# Mutating a nanobody against a BLUF domain-containing protein

The target was a BLUF domain-containing protein from Sphaerotilaceae, and the sequence used may be just one domain of it.

Target sequence: MFERLVYVSRAAPGVGARDAYDIVRTAHNRNSQLGLTGALVFVDGHFVQVLEGDAFHLRQRFAVIAADPRHTDVQVREHVAIDERLFPDEWMALRHGDEVPETMRREFVDAAGAAPHHWSAERLLAYVRAACAGAAAPR

Starting nanobody (VHH): QVQLVESGGGLVRTGGSLRLSCAASGSTEGLYFTKWYRQAPGLQREWIATIYSDGDTYYASSVEGRFTGSRENEETVYLYLNNLEPEDTAVYYCEVLDILSVRLYWGQGTQVTVSS

A model of the two together, with the target as the first chain:
Amino acid sequence: MFERLVYVSRAAPGVGARDAYDIVRTAHNRNSQLGLTGALVFVDGHFVQVLEGDAFHLRQRFAVIAADPRHTDVQVREHVAIDERLFPDEWMALRHGDEVPETMRREFVDAAGAAPHHWSAERLLAYVRAACAGAAAPR
Amino acid sequence: QVQLVESGGGLVRTGGSLRLSCAASGSTEGLYFTKWYRQAPGLQREWIATIYSDGDTYYASSVEGRFTGSRENEETVYLYLNNLEPEDTAVYYCEVLDILSVRLYWGQGTQVTVSS
Repeated sequence: MFERLVYVSRAAPGVGARDAYDIVRTAHNRNSQLGLTGALVFVDGHFVQVLEGDAFHLRQRFAVIAADPRHTDVQVREHVAIDERLFPDEWMALRHGDEVPETMRREFVDAAGAAPHHWSAERLLAYVRAACAGAAAPR
Repeated sequence: QVQLVESGGGLVRTGGSLRLSCAASGSTEGLYFTKWYRQAPGLQREWIATIYSDGDTYYASSVEGRFTGSRENEETVYLYLNNLEPEDTAVYYCEVLDILSVRLYWGQGTQVTVSS
């Protein structure tokens, strides 16, 4: 059975773009071995991640992610059974900084600084998909 | 549902020791890790330790060598605080992951105060 998990979190103090790149490099190695796919968006100190794959491997991978001290305030916004993956060809797509269109970066940051923690799973998924599609647009 | 209660905090002199407890109740069959955090007034929460269900432990550099975590059983984890200093004064929280439900839970915290 395949599942999808969506979570939001806050980066720990001092965590930046370089750390996001290192996280994705590790995810590429692990996800390819476990048949997991997904995407990670990192903007204004917040992470939103989508993981898809086999229920057992997905849950074990999430346990490692949730333990990681590079972020806090981890909230699972969706955990559901799926028939089709949203990111079937991506071990872990990464979008951060200006790889995310400016209008989308502004949407991600609200006046209270907690926008993604207030969003529904549907809004988070749409955002992640749009960020990944936008970054792939040119050339 | 899982409920967490931290306990064992108190007032202690510099150089003293305390044992904190994180006790879980409810649907505890899937508890996977317990993390300890602390938060001093006006500061962000700081991760300090992780204790896994198999007993493996990891520590922040700020407390390594002074704090020791151990798992008593599936429901209870201890954090031993040794050689306490005034800078260790904070509210200490535990967080657990239930891997069966894929949910994270927090306790209400326990106050540790270290006097000079």

The site centered on the target's helical residues R59, F62, A63, V64, A66 and A67, bordered by L5, V76 and H79 in strands and by D68, P69, T72 and V74 in loops. Numbering is sequential along each chain, with no antibody scheme applied.

All structures and binding effects here are model predictions, not experimental findings. Each candidate was built from and compared with the parent, the best design up to that point. Mutations always refer to the nanobody.

## Candidate 1: I99E/L100W/V102G

In CDR3, I99 packed against target R59, L100 hydrogen-bonded to it through the backbone, and V102 sat among target L5, R59, F62 and H79. The predicted verdict was a large loss. No reliable pose emerged. Glycine probably emptied a hydrophobic contact, although the three mutations could not be separated.

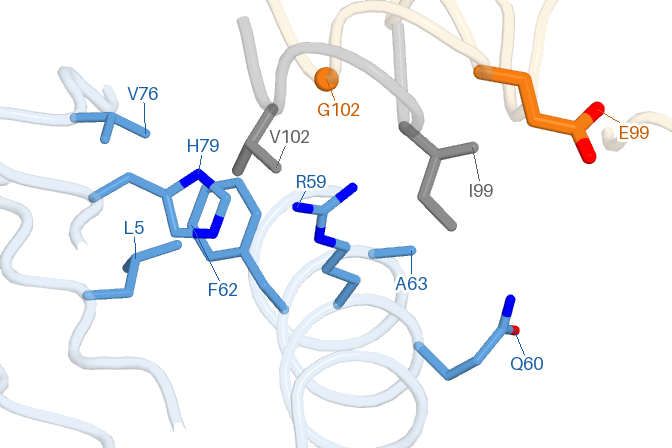
V102G and I99E overlaid on the parent's pose near target L5, R59, F62 and H79, with old side chains gray, new ones orange and target residues blue. These views use one predicted model apiece and draw its polar contacts as dashes; the text follows the consensus of the predictions, so the two can differ.

## Candidate 2: L104T

L104, also in CDR3, rested on target V74. With threonine there, the target was predicted to find the nanobody a much looser partner. The model could not place the binder confidently, suggesting that a short, polar side chain covered this nonpolar patch poorly.

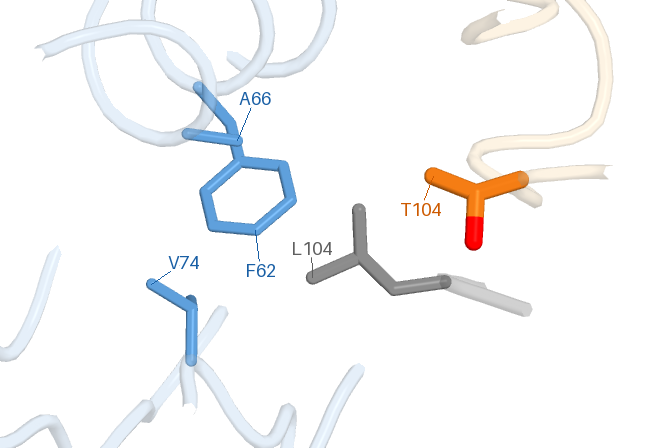
L104T with target F62, A66 and V74.

## Candidate 3: S101R

S101 in CDR3 only grazed target H79. The modeled complex suggested that S101R tightened binding, and it became the parent. Arginine made the same glancing contact, so the contacts did not explain the gain.

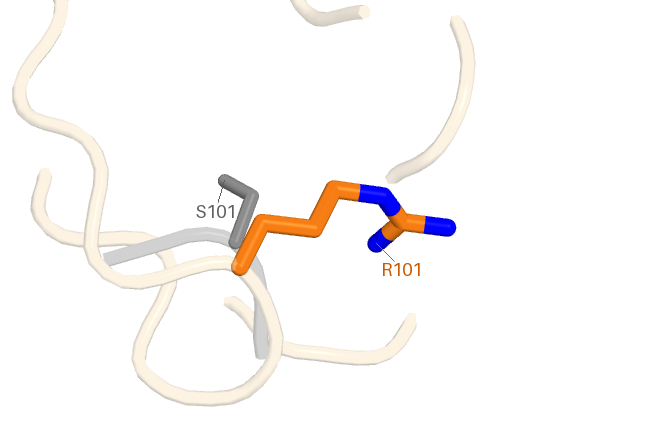
S101R, with no target residue close enough to draw.

## Candidate 4: F33M/L97S/L100W

F33 in CDR1 covered target A66 and A67, L97 in CDR3 met target F62 and A63, and L100 bonded to target R59. The model expected binding to fall sharply. It found no convincing pose. Alanines leave a helix face flat and nonpolar, and replacing both a ring and a leucine may have spoiled the fit there, though the tryptophan could also have been responsible.

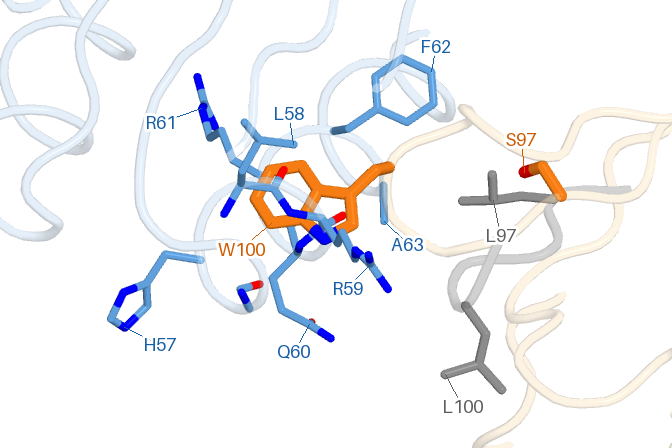
L100W and L97S overlaid on the parent's pose near target R59, F62 and A63.

## Candidate 5: F33W/L100W/V102L

These mutations enlarged F33, over target A66 and A67; L100, beside target R59; and V102, next to target F62 and H79. The variant seemed, in the model, to bind far less strongly than the parent. Its placement was uncertain. All three residues stayed hydrophobic, so crowding was a plausible cause.

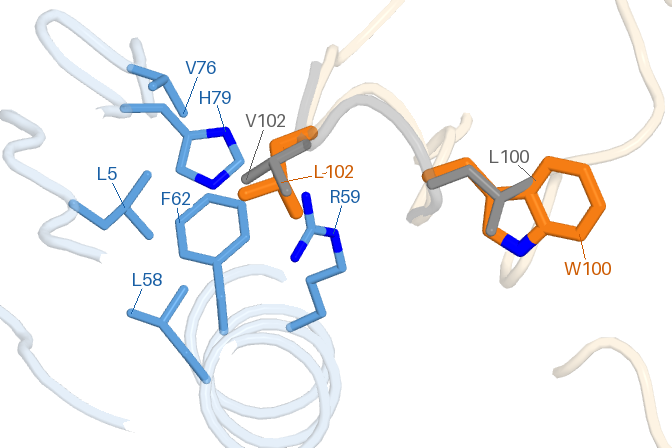
V102L and L100W with target L5, R59, F62 and H79.

## Candidate 6: F33K/L97K/L104I

F33 and L97 lay along the target helix, and L104 touched target V74. This variant was predicted to be a much weaker binder than the parent. No dependable pose was found. Burying two lysines against a nonpolar surface would likely be costly, and the effect of the isoleucine remained unknown.

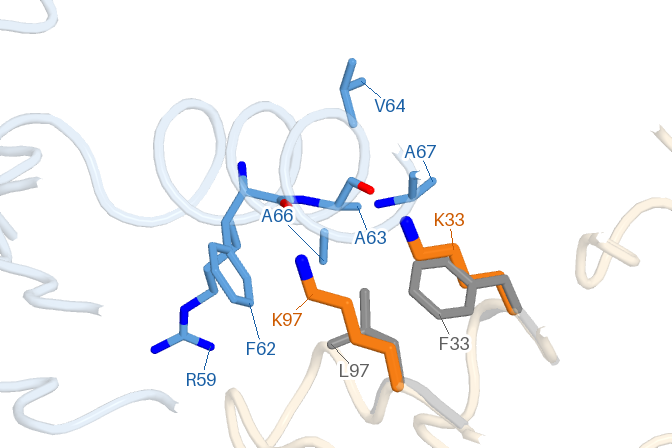
F33K and L97K overlaid on the parent's pose near target F62, A63, A66 and A67.

## Candidate 7: L104F

L104 had target V74 as its packing partner. The computed verdict on phenylalanine was a loss, and the parent was kept. The ring reached target F62 and A66 as well as V74. The wider contact did not account for the result, a reminder that touching more need not mean fitting better.

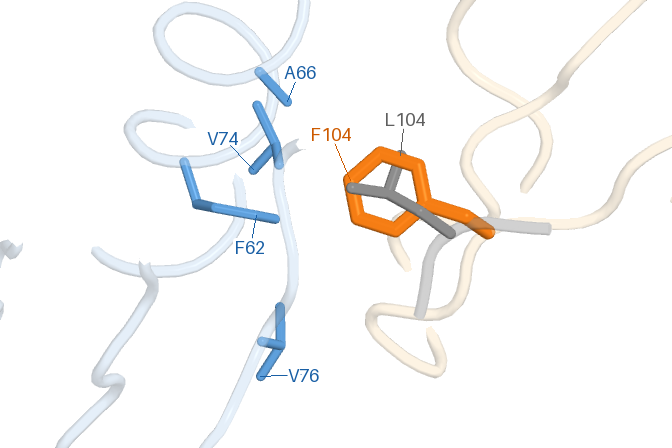
L104F with target F62, A66, V74 and V76.

## Candidate 8: F33L/I99W/L100Y

F33 covered target A66 and A67, I99 packed on target R59, Q60 and A63, and L100 held the backbone bond to R59. These mutations were expected to give the target a far looser partner. The model settled on no clear pose. Two large aromatics may have crowded CDR3, or leucine may have covered the alanines less well.

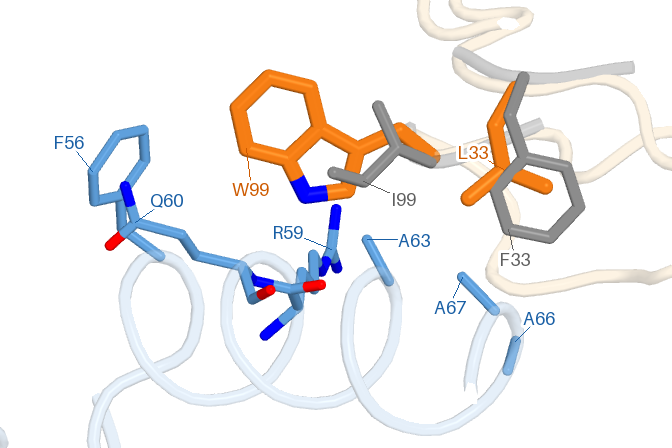
I99W and F33L with target R59, Q60, A63, A66 and A67.

## Candidate 9: Y58E

Y58 in CDR2 had no persistent contact with the target. Modeling suggested that Y58E tightened binding, and it was carried forward alongside S101R. Glutamate made no lasting contact either, leaving the gain unexplained.

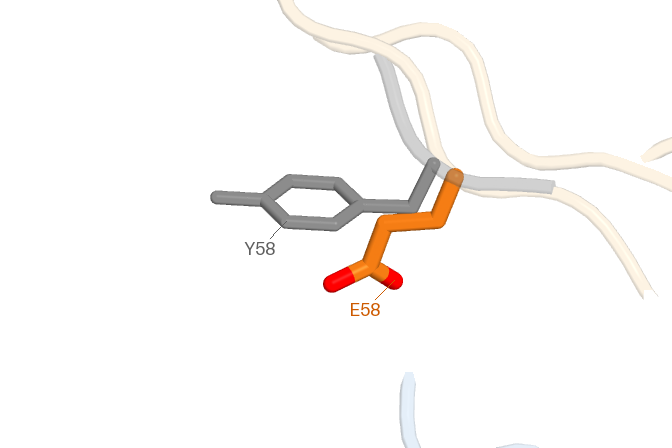
Y58E, with no target residue near enough to show.

## Candidate 10: F33Y/I99S/L104F

F33 lay on target A66 and A67, I99 on target R59, Q60 and A63, and L104 on target V74. The model expected binding to rise, and all three mutations entered the parent.

Y33 kept both alanine contacts, S99 only brushed target R59 and A63, and F104 spanned target F62, A66 and V74. Binder Y37 lost contact with target T72, and binder L97 with target F62. Since L104F alone had been unfavorable in an earlier parent, its value may have depended on its surroundings. A smaller residue at 99 perhaps let the loop settle around the ring, but no single mutation could be credited.

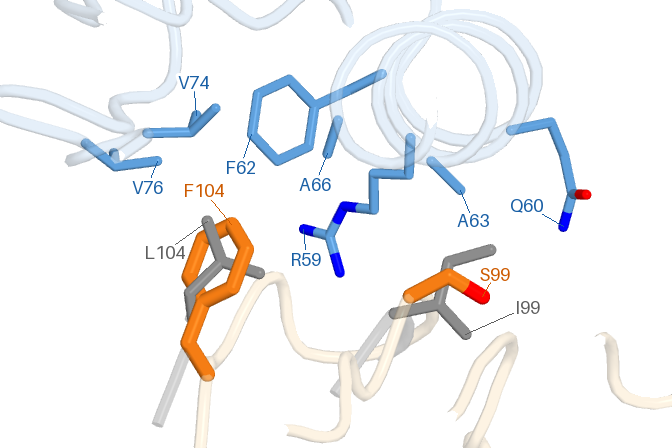
L104F and I99S with target R59, F62, A63, A66 and V74.

## Candidate 11: Y32I

Y32 in CDR1 packed against target A63 and V64. The variant appeared, by prediction, to bind much less strongly than the parent. Isoleucine touched only A63. Binder L97 regained target F62, while binder K35 lost a hydrogen bond to the backbone of target A67. The shorter, branched side chain probably could not span the helix as the ring had.

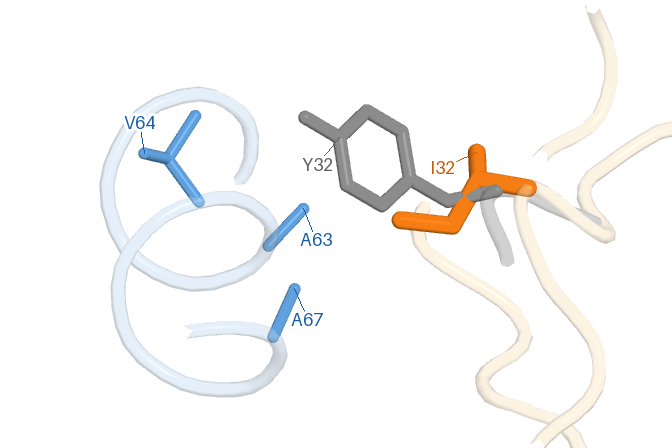
Y32I with target A63, V64 and A67.

## Candidate 12: Y33F/E58H/F104L

Y33 covered target A66 and A67, E58 now skimmed target A67 and P69, and F104 bridged target F62, A66 and V74. The variant was computed to be a far weaker binder. F33 kept its contacts, H58 had no stable ones, and L104 reached only V74, although binder V102 picked up target L5. Reduced coverage at 104 may have mattered, but the hydroxyl at 33 and the acid at 58 were removed too.

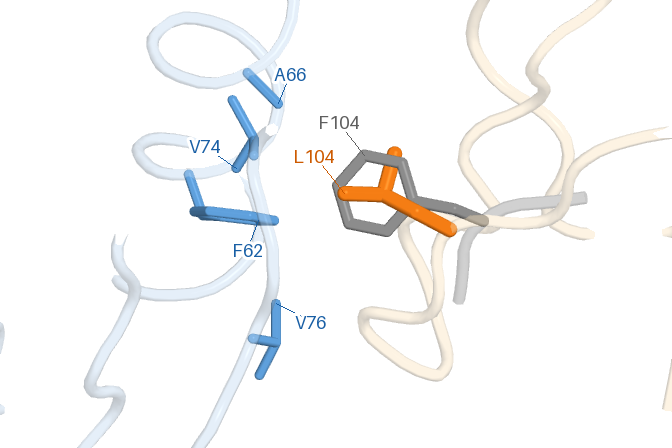
F104L with target F62, A66, V74 and V76.

## Candidate 13: Y52F

Y52 in CDR2 leaned on target A67. The predicted verdict was neutral, and the parent retained tyrosine. Phenylalanine preserved the contact, suggesting that the hydroxyl was dispensable. The bond from binder K35 to target A67 disappeared here too, so its loss alone was unlikely to explain the Y32I result.

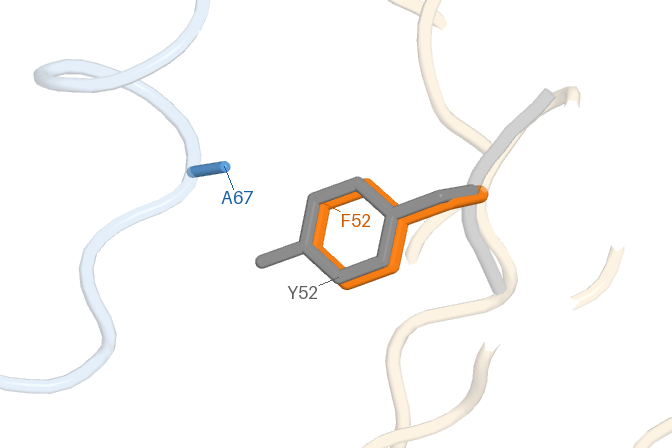
Y52F with target A67.

## Candidate 14: E58I/S99V/F104I

E58 lightly touched target A67 and P69, S99 grazed target R59 and A63, and F104 met target F62, A66 and V74. With these mutations, the target was predicted to find a much looser partner. I58 made no consistent contact, V99 packed on R59 and A63, and I104 kept F62 and V74 but missed A66. Any benefit from restored packing at 99 apparently could not offset the other changes.

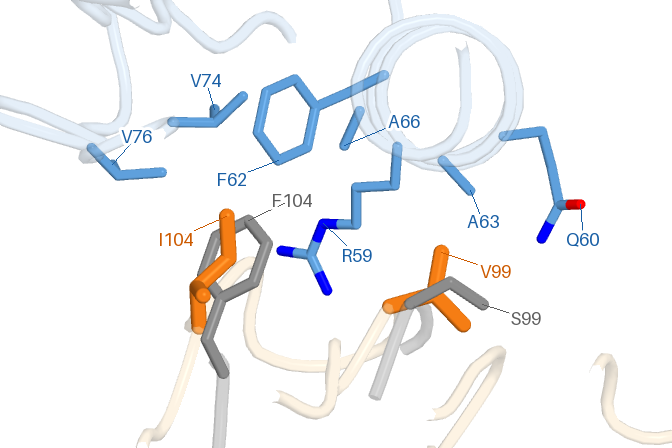
F104I and S99V with target R59, F62, A63, A66 and V74.

## Candidate 15: Y32H/Y33L/V102T

Y32 and Y33 covered target A63, V64, A66 and A67, while V102 contacted target R59, F62 and H79. Modeling suggested that the mutations greatly loosened binding. No trustworthy pose remained. Shrinking both CDR1 residues and adding a hydroxyl at 102 may have disturbed two nonpolar contact areas at once.

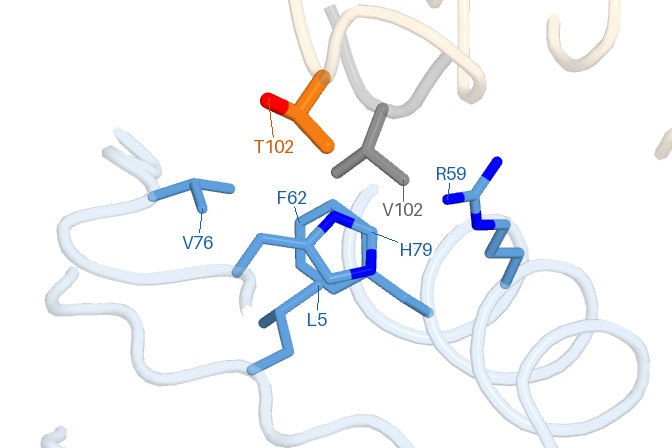
V102T with target L5, R59, F62, V76 and H79.

## Candidate 16: Y33F/E58R/F104L

Y33 sat on target A66 and A67, E58 bordered target A67 and P69, and F104 reached target F62, A66 and V74. The model expected binding to fall steeply. F33 held both alanines, R58 found no regular partner, and L104 touched only V74. Binder Y37 regained target T72, and binder K35 lost its bond to target A67. The resemblance to candidate 12 pointed toward the shared reversions, though both candidates also gave up E58.

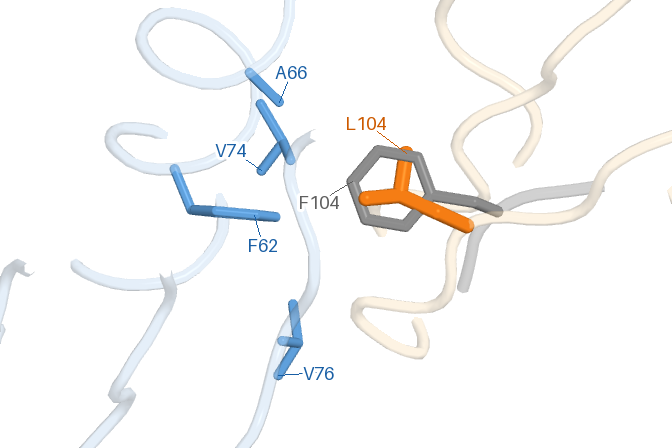
F104L alongside target F62, A66, V74 and V76.

## The final design

Candidate 10 was the best overall, carrying F33Y/Y58E/I99S/S101R/L104F. It was predicted to bind far better than the starting nanobody, with moderate confidence in the modeled interface.

Final sequence: QVQLVESGGGLVRTGGSLRLSCAASGSTEGLYYTKWYRQAPGLQREWIATIYSDGDTEYASSVEGRFTGSRENEETVYLYLNNLEPEDTAVYYCEVLDSLRVRFYWGQGTQVTVSS

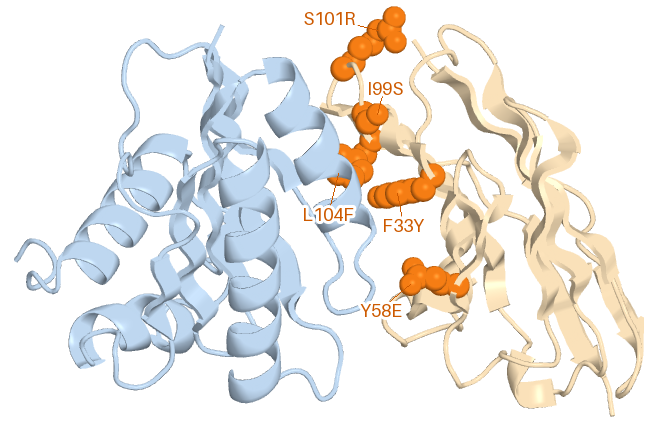
The final complex, with the target pale blue, the binder pale orange and side chains that differ from the start as orange spheres.

## What this target wants from a binder

The predictions favored aromatic cover for the target's alanine-rich helix: binder Y32 over A63 and V64, Y33 over A66 and A67, and tyrosine or phenylalanine at 52 against A67. In the framework, K35 hydrogen-bonded to the backbone of target A66 and A67, and W47 packed on target P69, though neither was varied.

In CDR3, the favored design kept L97 on target A63, L100 with its backbone bond to target R59, and a compact V102 against target R59, F62 and H79. Position 104 appeared to need a hydrophobic side chain at target V74, with phenylalanine favored only in the company of Y33, E58 and S99. R101 and E58 each improved predicted binding despite little direct contact.

The predictions argued most directly against threonine at 104 and isoleucine at 32. Lysines facing the nonpolar helix, large aromatics at 99 or 100, and replacements for V102 also looked unfavorable, but these were tried only in combination.